Fitting a nanobody to a peptidylprolyl isomerase

A phenylalanine sits in a loop near the end of this target's chain, its aromatic ring right next in sequence to a negatively charged glutamate. The protein is a peptidylprolyl isomerase, an enzyme that speeds the cis–trans switching of peptide bonds preceding proline. Our binder is a nanobody, with the usual binding loops CDR1, CDR2 and CDR3. Every structure and binding change here is a computational prediction, not an observation.

The target sequence: MADKIKCSHILVKKQGEALAVQERLKAGEKFGKLAKELSIDGGSAKRDGSLGYFGRGKMVKPFEDAAFRLQVGEVSEPVKSEFGYHVIKRLG

The starting nanobody: QVQLQESGGGLVQPGGSLRLSCAASGSIIRYATVGWYRQPPGKQREWVATIDIMMRTKYADSVKGRFAISRDNAKNTVYLQMNDLKPEDTAVYYCNADTKDGESWGQGTQVTVSS

Residues are numbered sequentially along each chain, without an antibody numbering scheme. Each trial makes a mutation in the best design so far. At the outset that is the starting nanobody, which the model cannot place on the target with any certainty.

The first trial, G102W in CDR3, is a predicted loss for binding. It replaces the smallest, most flexible residue with the bulkiest. Neither version settles into a reliable pose, so there are no contacts to explain the result, and the glycine stays.

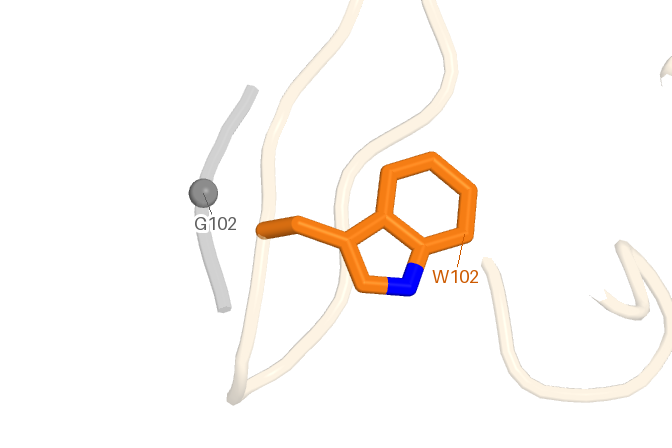
G102W with the old binder laid onto the new pose, in the close-up colors of gray for the old side chain, orange for the new and blue for target residues, though none is near enough to be drawn here. Here and below, any dashes link polar atoms that lie close in one sampled model; the text follows the consensus of the predictions, so the two can differ.

For the Y31L variant, in CDR1, we'd expect binding to be weaker than the starting design's. Leucine is hydrophobic but lacks tyrosine's flat ring and hydroxyl. With the placement uncertain before and after, we can't tell which matters here.

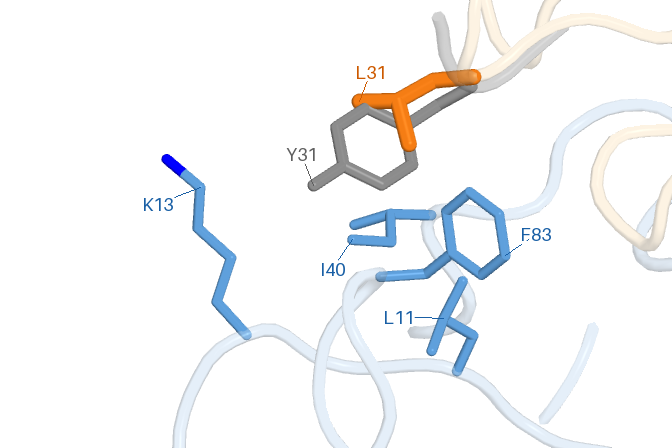
Y31L, shown with target residues L11, K13, I40 and F83.

Computationally, the binder carrying K100W in CDR3 compares unfavorably with the starting design. A flexible, positively charged side chain becomes a rigid aromatic one. The pose remains unresolved and offers no explanation, and we keep the lysine.

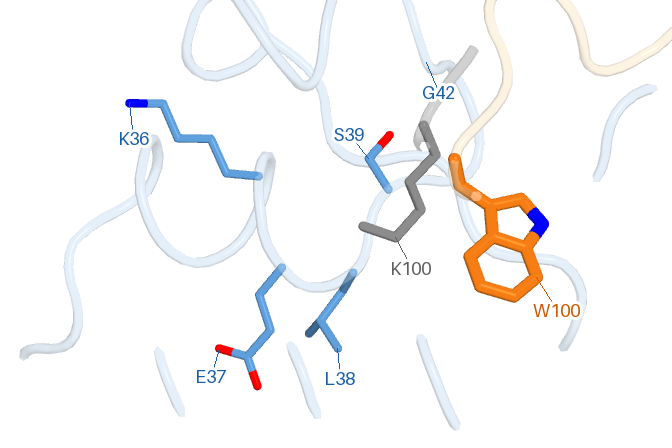
K100W, shown with target residues K36, E37, L38, S39 and G42.

R56Q, in CDR2, is a loss for predicted binding. Glutamine can still make hydrogen bonds, but it is shorter than arginine and uncharged. Neither design has a trustworthy pose, so the cause stays open.

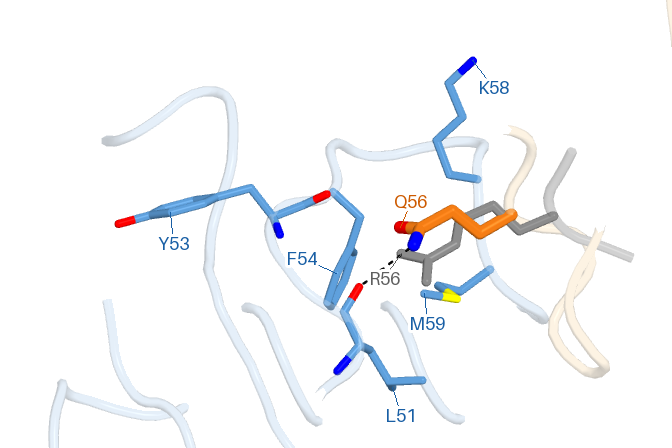
R56Q, shown with target residues L51, Y53, F54, K58 and M59.

With D98W in CDR3, we'd expect stronger binding than the starting design's. The model now places the nanobody with confidence, and the new tryptophan rests against the target's helical residues G43 and K46. Glycine leaves the backbone exposed and lysine has a long hydrocarbon stem, so together they plausibly offer a good surface for a broad ring. The D98W variant becomes the best design so far, and the next trials build on it.

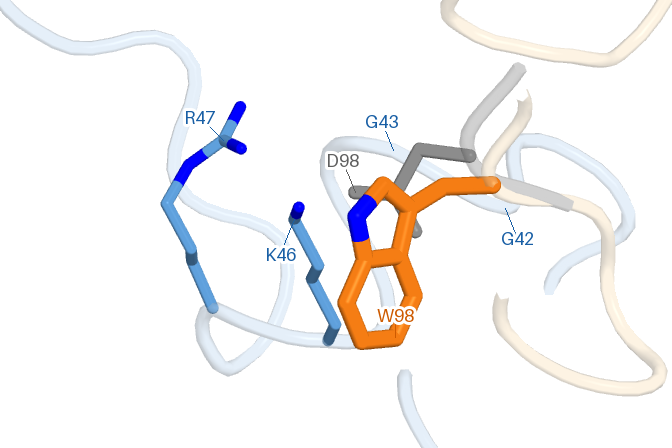
D98W, shown with target residues G42, G43, K46 and R47.

The binder carrying R56D in CDR2 fares far worse computationally than the best design so far. The arginine hydrogen-bonds to the backbone of target L51 and lies against target M59. With aspartate, the complex no longer has a dependable pose. A short, negative side chain probably can't reach the same spot, and it has no hydrogen to donate to a backbone carbonyl.

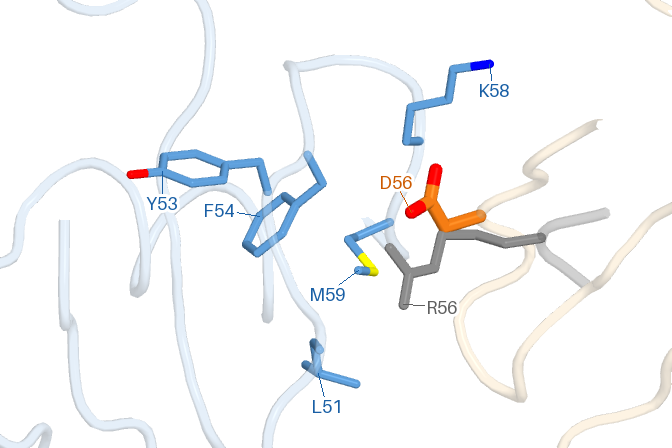
R56D, shown with target residues L51, Y53, F54, K58 and M59.

M54Y, in CDR2, is a large predicted loss for binding. The binder's methionine nestles among target M59, F63, F83 and H86, a mostly hydrophobic pocket. Tyrosine leaves the model unsure where the nanobody goes. One possible reason is its polar hydroxyl tip, which is costly to bury without room and a hydrogen-bond partner.

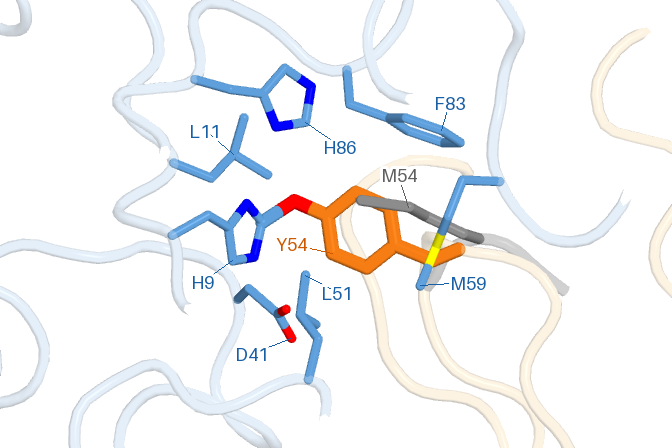
M54Y, shown with target residues H9, L11, D41, L51, M59, F83 and H86.

For R30I in CDR1, we'd expect weaker binding than the best design so far offers. The arginine hydrogen-bonds to the backbone of target E82 and leans on F83, the glutamate and phenylalanine we began with. The isoleucine variant has no reliable placement. A short, branched hydrophobe may be a poor match for a spot with a negative charge beside the ring.

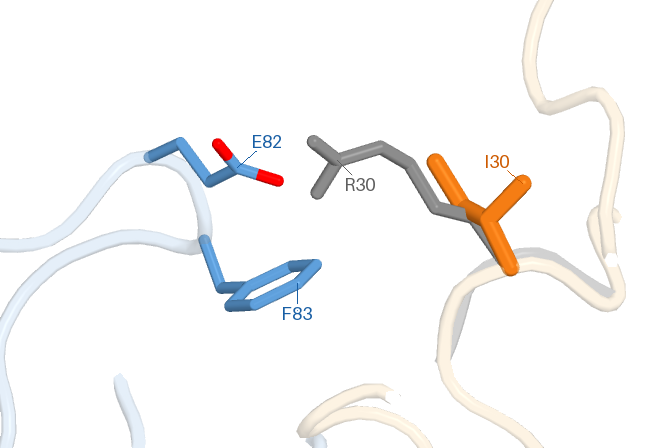
R30I, shown with target residues E82 and F83.

In the calculations, Y31S in CDR1 compares very unfavorably with the best design so far. Now we can see what the tyrosine does. It fits against target L11, K13, I40 and F83 and hydrogen-bonds to the backbone of F83, while its own backbone pairs with that of target G42. With serine, the pose becomes uncertain. Serine keeps a hydroxyl, but presumably can neither hold it far enough out nor fill the ring's space.

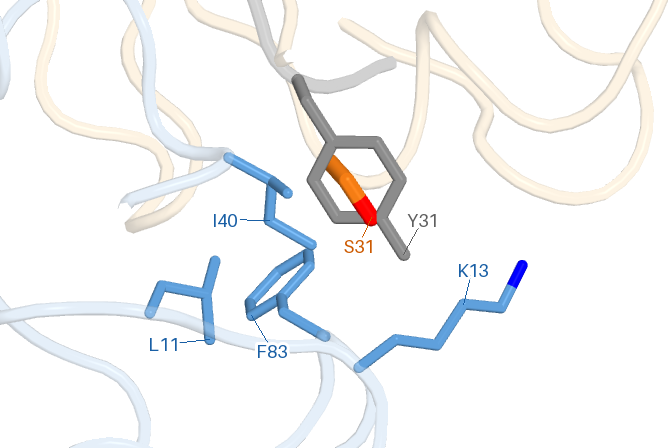
Y31S, shown with target residues L11, K13, I40 and F83.

Y31H is a heavy loss for modelled binding. Histidine keeps an aromatic ring, yet the model cannot settle on a pose. This smaller, more polar ring likely covers target L11 and I40 less well and falls short of the F83 backbone. Since leucine and serine also lose, the position seems to need tyrosine's ring and distant hydroxyl together.

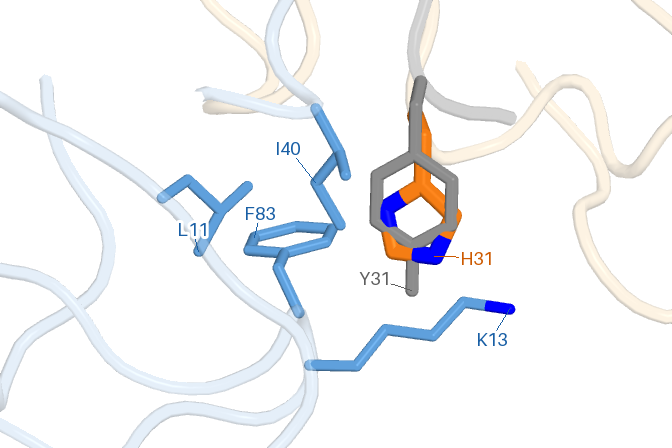
Y31H, shown with target residues L11, K13, I40 and F83.

We'd expect the R56N variant in CDR2 to bind more weakly than the best design so far. The placement becomes doubtful, and with it the arginine's contacts with target L51 and M59. Asparagine, glutamine and aspartate are all shorter than arginine and none is positive, so reach, charge or both may be what counts.

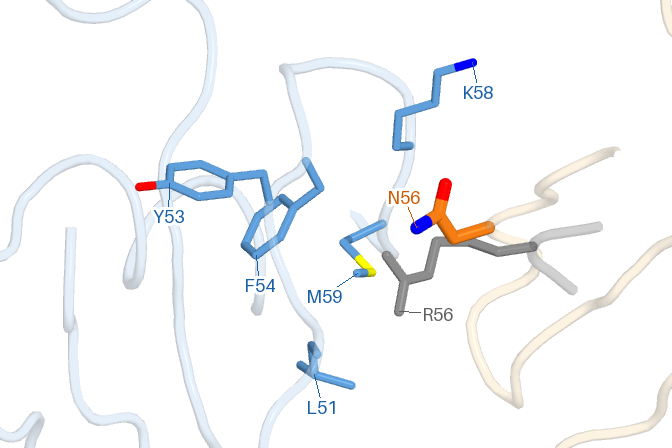
R56N, shown with target residues L51, Y53, F54, K58 and M59.

Computationally, the binder with R30L in CDR1 falls behind the best design so far. As with isoleucine, no firm pose emerges. Leucine could in principle touch target F83, but it has nothing polar to offer E82. Two hydrophobes of different shape now give the same outcome, which suggests that a greasy side chain alone isn't enough here.

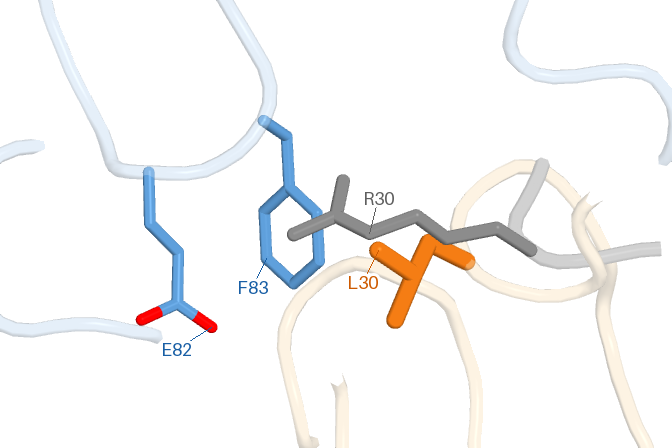
R30L, shown with target residues E82 and F83.

T33S, in CDR1, is a predicted loss for binding. The threonine only grazes target D41 and G43, and serine, one methyl group smaller, grazes just G43. Shrinking the side chain may loosen an already marginal fit, though such faint contacts explain little.

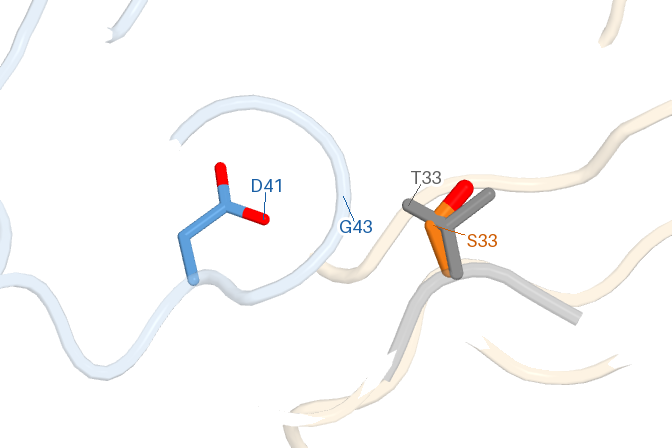
T33S, shown with target residues D41 and G43.

For I53Y in CDR2, we'd expect binding to be much weaker than that of the best design so far. The binder's isoleucine sits against target D41, and with tyrosine the model loses track of the pose. The likely problem is crowding, since a long, rigid ring needs more space than a compact aliphatic side chain.

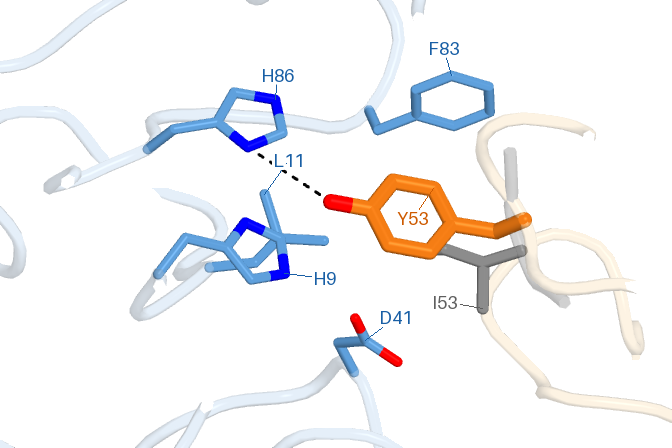
I53Y, shown with target residues H9, L11, D41, F83 and H86.

In the model, the binder carrying M54F in CDR2 compares very favorably with the best design so far. The phenylalanine keeps methionine's contacts with target M59, F63, F83 and H86 and also reaches H9 and L51. Elsewhere, binder R30 gains a salt bridge to target E82, and binder K100 comes to rest on target I40.

The ring appears to fill the pocket more completely. Tyrosine differs from it only by a hydroxyl, which supports the idea that this group was the trouble in M54Y. We carry M54F forward alongside D98W.

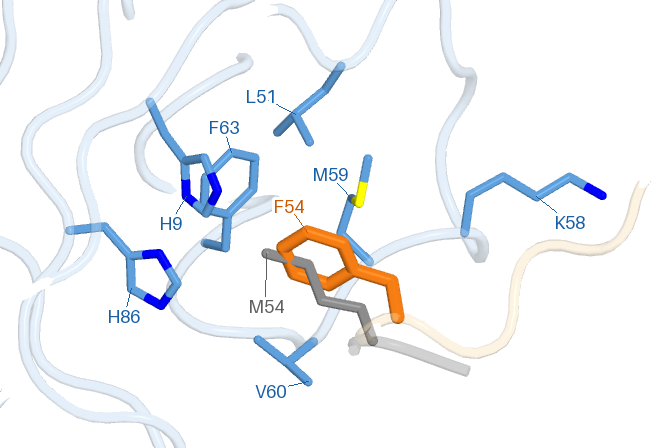
M54F, shown with target residues H9, L51, K58, M59, V60, F63 and H86.

T99G, in CDR3, is a loss for computed binding. Threonine and glycine both just brush target G42, but there are shifts elsewhere. Binder W98 gains a backbone-to-backbone hydrogen bond with target G43, while binder R56 loses its packing against target L51. That loss, or the extra flexibility glycine gives the loop, may outweigh the new bond. The threonine stays.

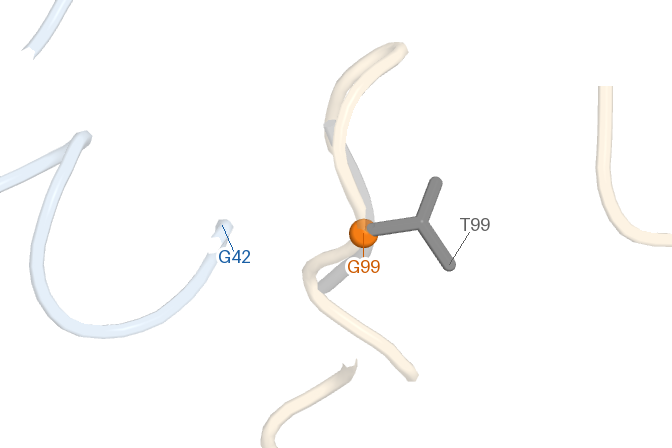
T99G, shown with target residue G42.

With T33E in CDR1, we'd expect stronger binding than the best design so far achieves. Where threonine skims target D41 and G43, glutamate sits properly against G43 and forms salt bridges with K46 and R47. Its length and negative charge seem well matched to this positive stretch of helix, which neither threonine nor serine engages in that way. T33E joins D98W and M54F in the best design so far.

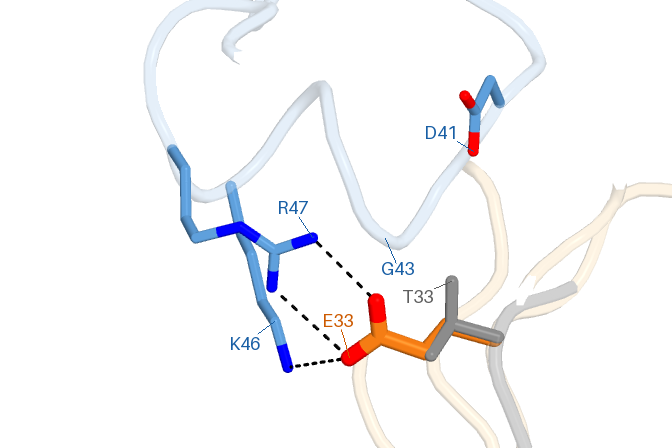
T33E, shown with target residues D41, G43, K46 and R47.

Computationally, the binder carrying R30K in CDR1 is on par with the best design so far. Lysine still lies against target F83, but gives up both the salt bridge to E82 and the hydrogen bond to its backbone. Those particular bonds therefore look dispensable. Given the earlier losses with isoleucine and leucine, what matters may be a long, positive side chain near the glutamate. With no predicted gain, the arginine is kept.

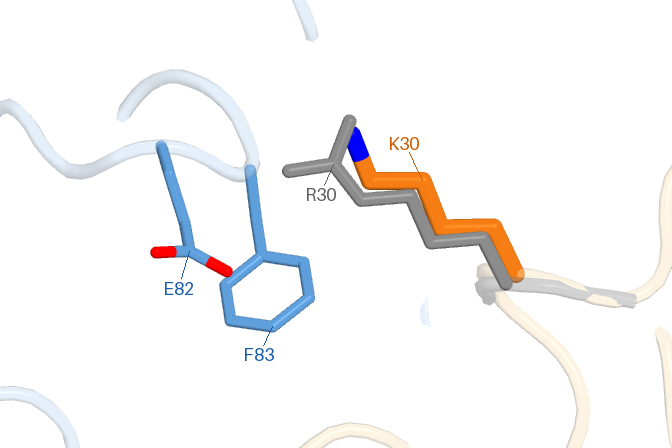
R30K, shown with target residues E82 and F83.

The best design overall is T33E/M54F/D98W. It is predicted to bind far better than the starting nanobody, and the model is confident of its interface.

The final sequence: QVQLQESGGGLVQPGGSLRLSCAASGSIIRYAEVGWYRQPPGKQREWVATIDIFMRTKYADSVKGRFAISRDNAKNTVYLQMNDLKPEDTAVYYCNAWTKDGESWGQGTQVTVSS

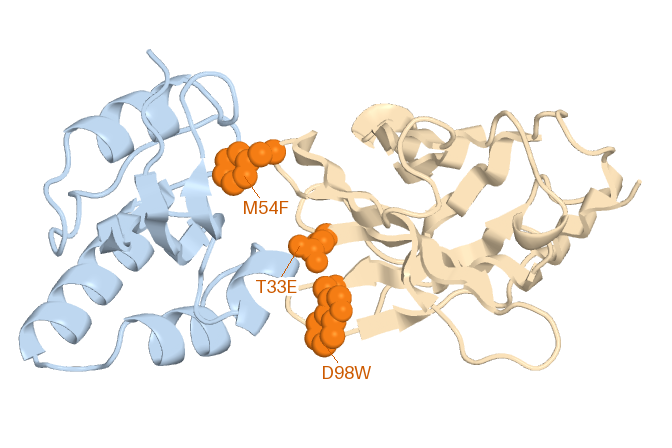
The whole final complex, with the target in pale blue, the binder in pale orange and the side chains that differ from the start as orange spheres.

So what does this target want from a binder? The predictions favor two aromatic anchors. Binder position 54 does best with phenylalanine, which in the final model is surrounded by target H9, L51, M59, V60, F83 and H86. Position 31 calls for tyrosine, lying against target L11, I40 and F83 and hydrogen-bonding to the target's backbone. Beside them, position 53 favors a compact isoleucine against target D41 and F83.

Around that core, the predictions favor long side chains matched to their neighbors. The target helix bearing K46 and R47 suits glutamate at binder position 33 and tryptophan at 98. Position 30 takes arginine or lysine beside target E82 and F83, and position 56 prefers arginine, reaching target L51 and M59. Binder K100, which ends up touching target I40 and hydrogen-bonding to the backbone of E37, is worth keeping too.

The changes to avoid, on these predictions, are tyrosine at binder positions 53 or 54, smaller residues at 31 or 33, aliphatic hydrophobes at 30, and shorter neutral or acidic side chains at 56. Glycine at 99 is also disfavored, as is tryptophan at 100 or 102, though those tryptophans were tried only before the nanobody had a settled pose.